# Designing a minibinder for a BFN domain-containing protein

The target is a BFN domain-containing protein from Armatimonadota.

Target sequence: MSSPFDETSEDENRKPRSLDEKEVTVLGLWETREAAQADGPIEEVALVLRDGRGRRLSVHIGPFESMAIHNALQKVAPERPLTHDLLRNLIEKLGGRLSRVVIDDLWQGTYYAKLHIEREKAPALEIDCRPSDAIALALRFRAPISVAEHVLVEAAESE

Starting binder: QFDPNKIYPIDFDIGINILAQIFTIYYDEEKGEYILSITFTFEYNGETHVIEFTVTEDEIDAADDLADAVEARLQEEYDAFVAAQ

Folding the sequences together gives this model.
Amino acid sequence: MSSPFDETSEDENRKPRSLDEKEVTVLGLWETREAAQADGPIEEVALVLRDGRGRRLSVHIGPFESMAIHNALQKVAPERPLTHDLLRNLIEKLGGRLSRVVIDDLWQGTYYAKLHIEREKAPALEIDCRPSDAIALALRFRAPISVAEHVLVEAAESE
Amino acid sequence: QFDPNKIYPIDFDIGINILAQIFTIYYDEEKGEYILSITFTFEYNGETHVIEFTVTEDEIDAADDLADAVEARLQEEYDAFVAAQ
Repeated sequence: MSSPFDETSEDENRKPRSLDEKEVTVLGLWETREAAQADGPIEEVALVLRDGRGRRLSVHIGPFESMAIHNALQKVAPERPLTHDLLRNLIEKLGGRLSRVVIDDLWQGTYYAKLHIEREKAPALEIDCRPSDAIALALRFRAPISVAEHVLVEAAESE
Repeated sequence: QFDPNKIYPIDFDIGINILAQIFTIYYDEEKGEYILSITFTFEYNGETHVIEFTVTEDEIDAADDLADAVEARLQEEYDAFVAAQ
């Protein structure tokens, strides 16, 4: 695994950045409902991502985690701002911009993600978060979504 | 045969600008079978629209391929949407 250099770092042991991230798009959600009705409670959800080579990564997420993604994919404007809408507004009001998100690791069945936030006149931030939250924000910001190659090799399915 | 525990990601190549797809699987107790409810978000004339329809387990099992069954139904629903514009 490789990381790019951060030339603005004061640390002499610079951490290399990963150079092997593959851009993906959200193909969709696959949901299982317990009830026999379309508006019944969601039991399980898989978020499906697809890279430019046709590899597909299914990330299982919680039903409550999936709501923000569901709303963004359907372009639903809720009556009240949801948490991720508020978070976007907060980031923007503080002078930040989500430049990209990445699912950068898979460990013991758990996927890990990072937000990359650029700020005016301040160092960029890397913030650990769940893949569901990263994707929900990326959709609202229209930011690129990527997956580390080693995660795709380990867990993705090819067409 | 249809497996309600399997994820069926489908790449459609039918000339519709599909932005997202949501597949929902549930058991219909009145019919005694699984139902696949499908929502497609698509772009038409610069605007975002949603089509939603269902496909029953019996319809899936009667088809040679799940993707073909869903594509045929999506084409029908899209054509109806276009005709109503």

All structures and binding outcomes here are computed, not measured in the lab.

## Round 1

Q: Binder loop residue A20 touches target L73, while Q21 touches target L27 and forms backbone hydrogen bonds with L27 and L29. Is substituting A to P at position 20 and Q to P at position 21 neutral for binding?

A: No, it is predicted to be beneficial, and this variant becomes the parent. P20 meets target V26 and L73, P21 bonds only to L29, and binder L19 gains target L73 and K75. The prolines may stiffen the loop leading into the binder's first strand.

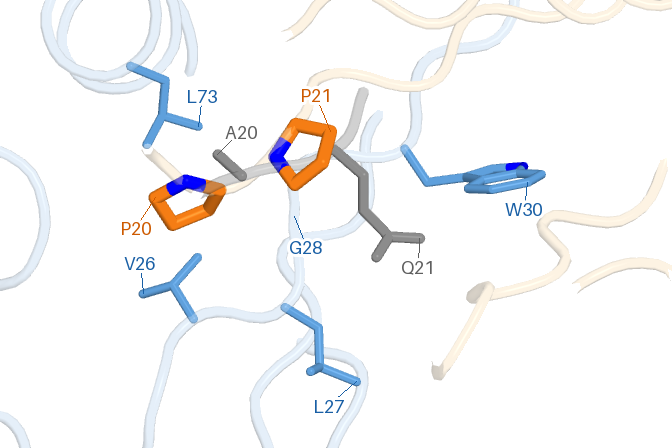
A to P at position 20 and Q to P at position 21 near target V26, L27 and L73, with old side chains gray, new ones orange and target residues blue. Here and below, any dashes link polar atoms that lie close in one sampled model; some don't hold up in repeat predictions, and the text doesn't count them.

## Round 2

Q: Binder I10 touches target W30, D11 forms a salt bridge with target R50, and T24 hydrogen-bonds to target E31. Do I to L at position 10, D to E at position 11 and T to S at position 24 enhance binding?

A: Yes, predicted binding is enhanced, making this the new parent. L10 grazes W30, and S24 bonds to target R33. E11 bridges both target R50 and R56, despite lying near the like-charged E159. Its longer reach may help, though no substitution is tested alone.

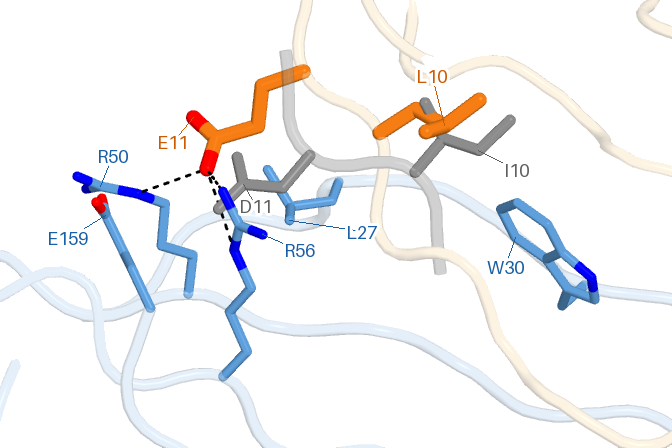
I to L at position 10 and D to E at position 11, near target W30, R50 and R56.

## Round 3

Q: Binder I7 rests against target W30 and A46, while P21 and S24 bond to target L29 and R33. Do I to Y at position 7, P to Q at position 21 and S to H at position 24 improve binding?

A: No, predicted binding is far worse, so the parent stays. The binder cannot be placed reliably, leaving no contacts to explain why.

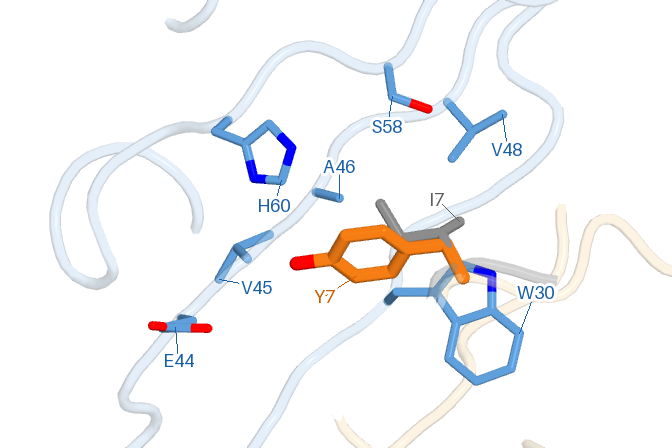
I to Y at position 7, near target W30, A46 and V48.

## Round 4

Q: Binder P21 bonds to the backbone of target L29, and S24 to target R33. Do P to Q at position 21 and S to T at position 24 bring about stronger binding?

A: No, modelled binding weakens sharply. Q21 regains the backbone bond to target L27 and T24 bonds to target E31, but binder T41 loses target L73 and Q74. Proline's rigidity may be worth more than an extra hydrogen bond.

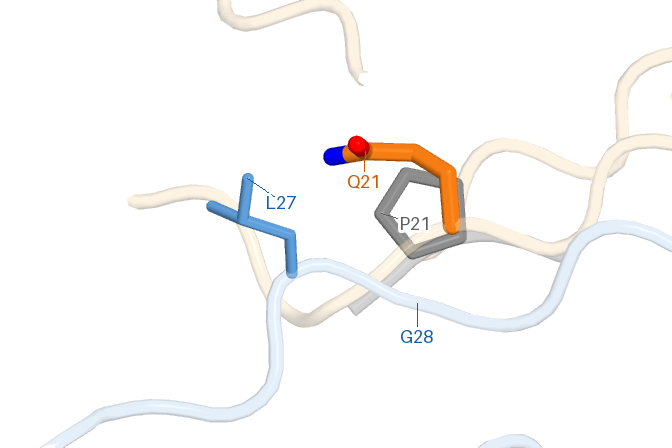
P to Q at position 21, beside target L27 and G28.

## Round 5

Q: Binder E11 pairs with target R50 and R56, and F23 lies against target W30. With E to R at position 11 and F to L at position 23, is the binder at least as good as the parent?

A: No, it is predicted to fall far short. L23 keeps the same partners, but R11 loses both salt bridges and only brushes R56. A positive charge is probably unwelcome beside two arginines, though the smaller L23 may share the blame.

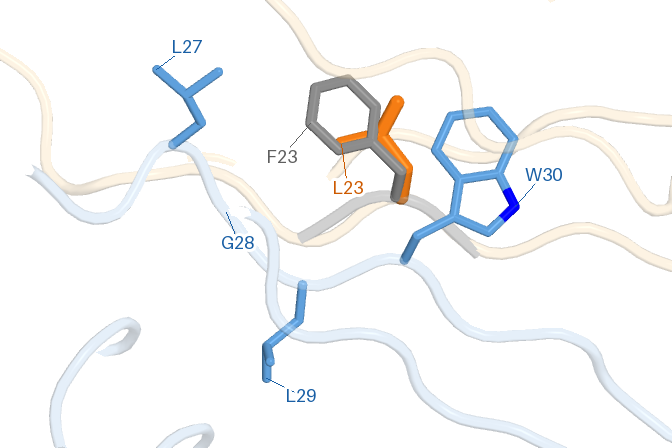
F to L at position 23, near target L29 and W30.

## Round 6

Q: Binder P4 grazes target T32, I7 contacts target W30 and A46, and Y8 also meets W30. Do P to L at position 4, I to L at position 7 and Y to I at position 8 hurt or help?

A: They hurt predicted binding badly. L4 finds no lasting partner, L7 only skims W30, and I8 touches W30 and target V48. The loop may fit W30 less snugly, even with hydrophobic replacements.

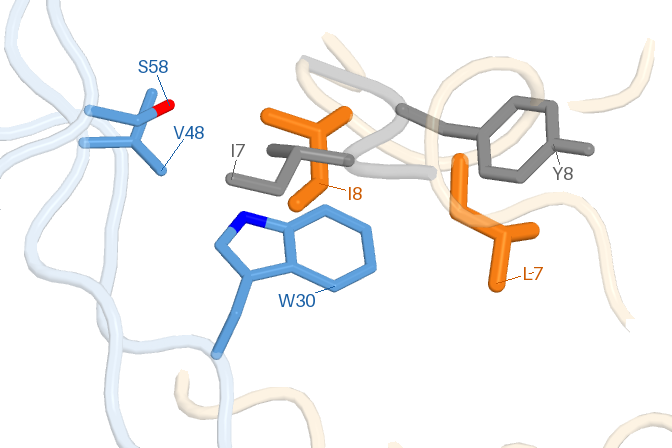
I to L at position 7 and Y to I at position 8 near target W30 and V48, with the old binder overlaid on the new pose.

## Round 7

Q: Binder I7 touches target W30 and A46, P21 bonds to target L29, and S24 to target R33. Are I to H at position 7, P to I at position 21 and S to N at position 24 neutral together?

A: No, they are computed to be highly detrimental. No trustworthy bound arrangement emerges, so the cause is unclear.

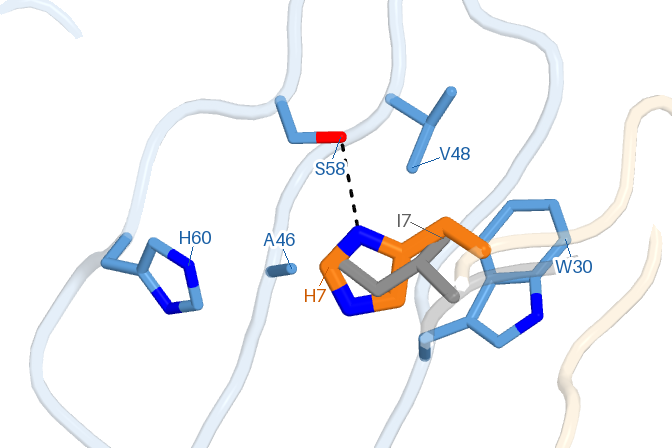
I to H at position 7, near target W30, A46 and V48.

## Round 8

Q: Binder P20 sits against target V26 and L73, and binder E29 against target A36. Is binding enhanced by P to S at position 20 and E to K at position 29?

A: No, predicted binding is greatly diminished. K29 still touches A36. S20 bonds to the V26 backbone but leaves L73, and binder T41 loses its bond to L73 too. A small, polar serine may suit this hydrophobic patch poorly, though the charge reversal could also matter.

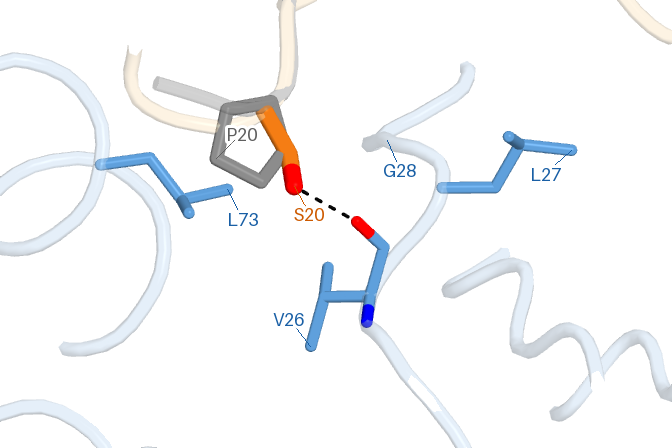
P to S at position 20, near target V26 and L73.

## Round 9

Q: Binder P4 lightly touches target T32, and P21 bonds to target L29. Do P to F at position 4 and P to I at position 21 make a better binder?

A: No, it is expected to bind much worse. F4 reaches target W30 and I21 adds a backbone bond to target L27, but binder I22 and T41 lose target L73. As in round 4, replacing P21 may unsettle the neighboring contacts.

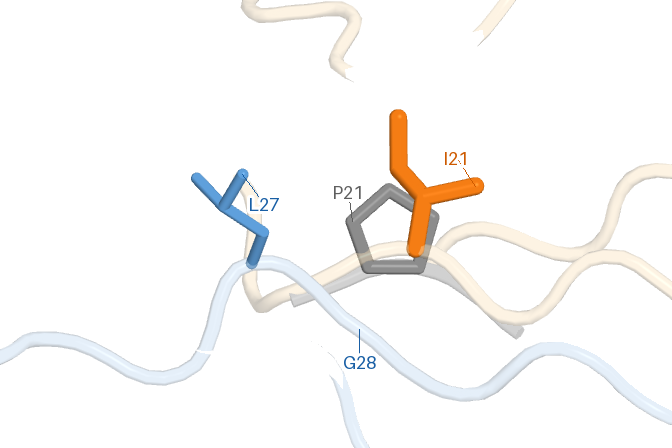
P to I at position 21, beside target L27 and G28.

## Round 10

Q: Binder P4 grazes target T32, while strand residues Y27 and T48 touch target A35 and K75, respectively. Do P to T at position 4, Y to W at position 27 and T to Y at position 48 strengthen binding?

A: No, modelled binding weakens. Y48 adds a hydrogen bond to target R142, but T4 has no steady partner and W27 only skims target A35 and A36. Binder I7 also loses target A46, so the bulkier rings may shift the fit.

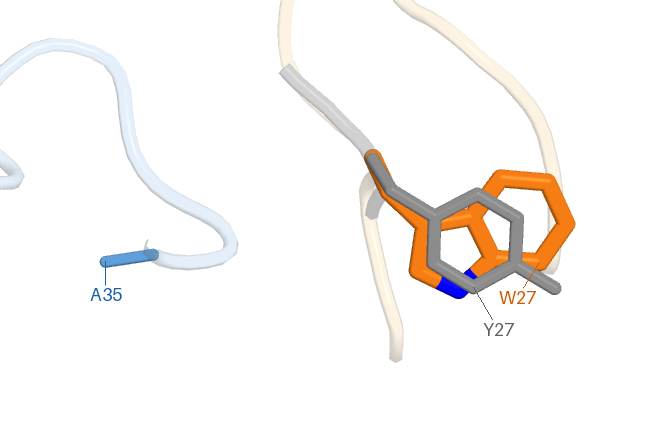
Y to W at position 27, beside target A35.

## Round 11

Q: Binder I7 and Y8 contact target W30, and Y26 lies against target Q37 and A38. Does a variant with I to Y at position 7, Y to I at position 8 and Y to N at position 26 at least match the parent?

A: No, it falls well short in the prediction. Y7 and I8 still meet W30, but Y7 misses target A46, and N26 trades Q37 for target R33. The shapes may fit less well, but the contacts single out no cause.

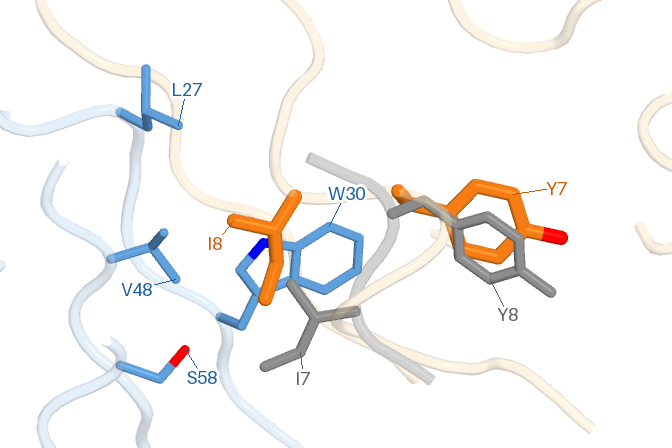
I to Y at position 7 and Y to I at position 8 near target W30 and V48, with the old binder overlaid on the new pose.

## Round 12

Q: Binder F23 lies against target W30, and its backbone pairs with target L29 and E31. Does F to M at position 23 hurt or help?

A: It hurts predicted binding. M23 keeps the same partners, so contacts alone do not explain the loss. A flat, rigid ring may suit W30 better than a flexible chain.

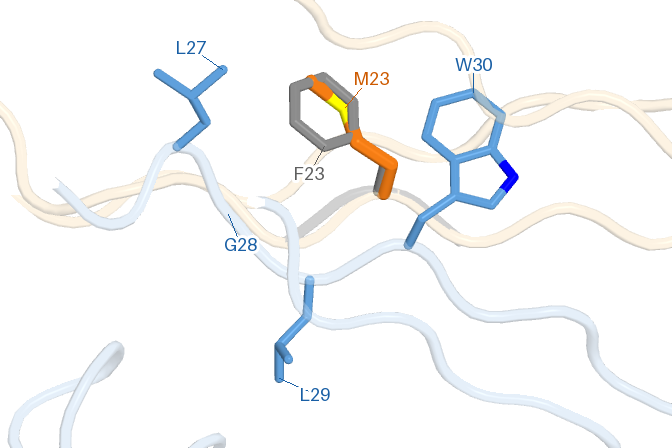
F to M at position 23, near target L29 and W30.

## Round 13

Q: Binder loop residue L10 makes only light contact with target W30. Is L to H at position 10 a neutral change?

A: No, it is predicted to be detrimental. H10 brushes target L27 and R50 instead, and binder E11 loses its salt bridge to R50. The more polar ring probably disturbs its neighbor's charge pairing.

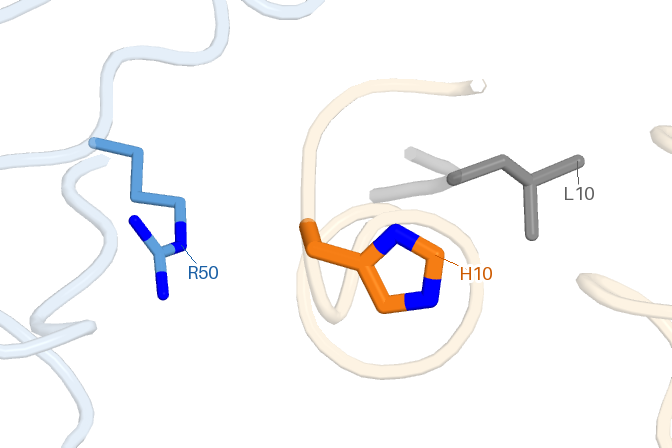
L to H at position 10 near target R50, with the old binder overlaid on the new pose.

## Round 14

Q: Binder F23 meets target W30 from the first strand. Is binding enhanced by F to W at position 23?

A: No, computed binding is diminished. W23 keeps W30 and the backbone pairing, but binder I7 loses target A46 and T41 loses its bond to target L73. Given round 12, both ring shape and size seem to matter.

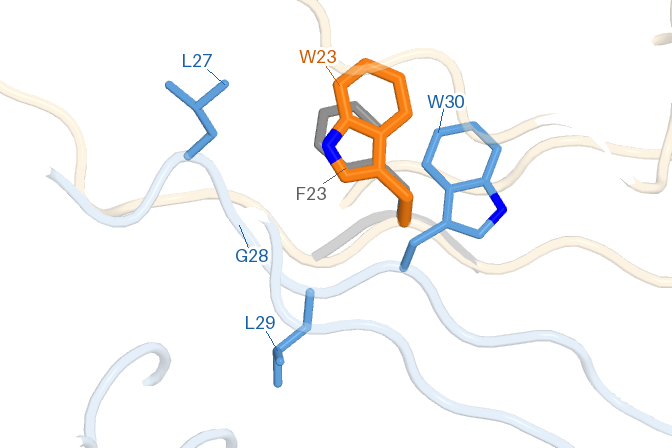
F to W at position 23, near target L29 and W30.

## Round 15

Q: Binder I22 touches target E31, H70, L73 and Q74, and T41 bonds to the L73 backbone. Do I to L at position 22 and T to S at position 41 improve binding?

A: No, predicted binding is worse. L22 gains target L29 but loses L73 and Q74, and S41 bonds to Q74 instead. Both original residues are beta-branched, which may better support their strands against this target helix.

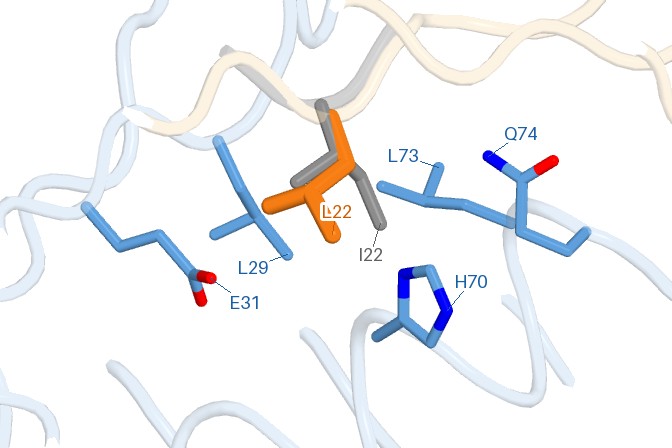
I to L at position 22, near target L29, H70, L73 and Q74.

## Round 16

Q: Binder I25 touches target W30, and its backbone pairs with target E31 and R33. Does I to V at position 25 bring about stronger binding?

A: Yes, stronger binding is predicted, and the substitution is kept. V25 has the same partners, while binder I22 loses target L73, so contacts do not explain the gain. Valine may fit more easily while still favoring a strand.

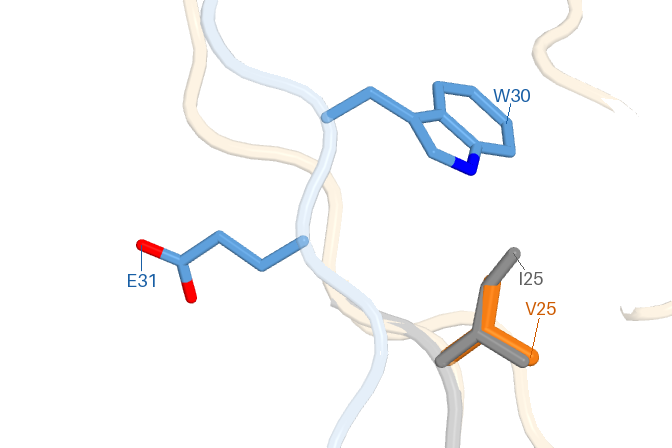
I to V at position 25, beside target W30 and E31.

## What this target wants

The best design combines rounds 1, 2 and 16 and is predicted to bind far better than the start.

Final binder: QFDPNKIYPLEFDIGINILPPIFSVYYDEEKGEYILSITFTFEYNGETHVIEFTVTEDEIDAADDLADAVEARLQEEYDAFVAAQ

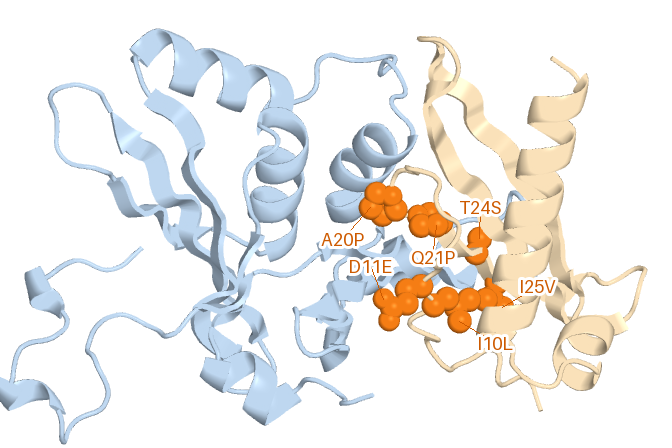
The final complex, with the target pale blue, the binder pale orange and side chains that differ from the start as orange spheres.

The predictions favor a binder strand whose backbone, at positions 21, 23 and 25, pairs with target L29, E31 and R33. Binder I7, Y8, L10, F23, V25 and L36 surround target W30 with hydrophobic side chains. Single substitutions support F over M or W at position 23, L over H at position 10, and V over I at position 25.

Evidence from combined substitutions is less certain. It favors prolines at binder positions 20 and 21, an acidic E11 facing target R50 and R56, and a small, polar S24 by target R33. It also favors keeping binder I22 and T41 against the target helix bearing H70 and Q74.

Avoid a positive charge at binder position 11 and replacements for I7 or either new proline, since every variant with such a change fares far worse in the predictions.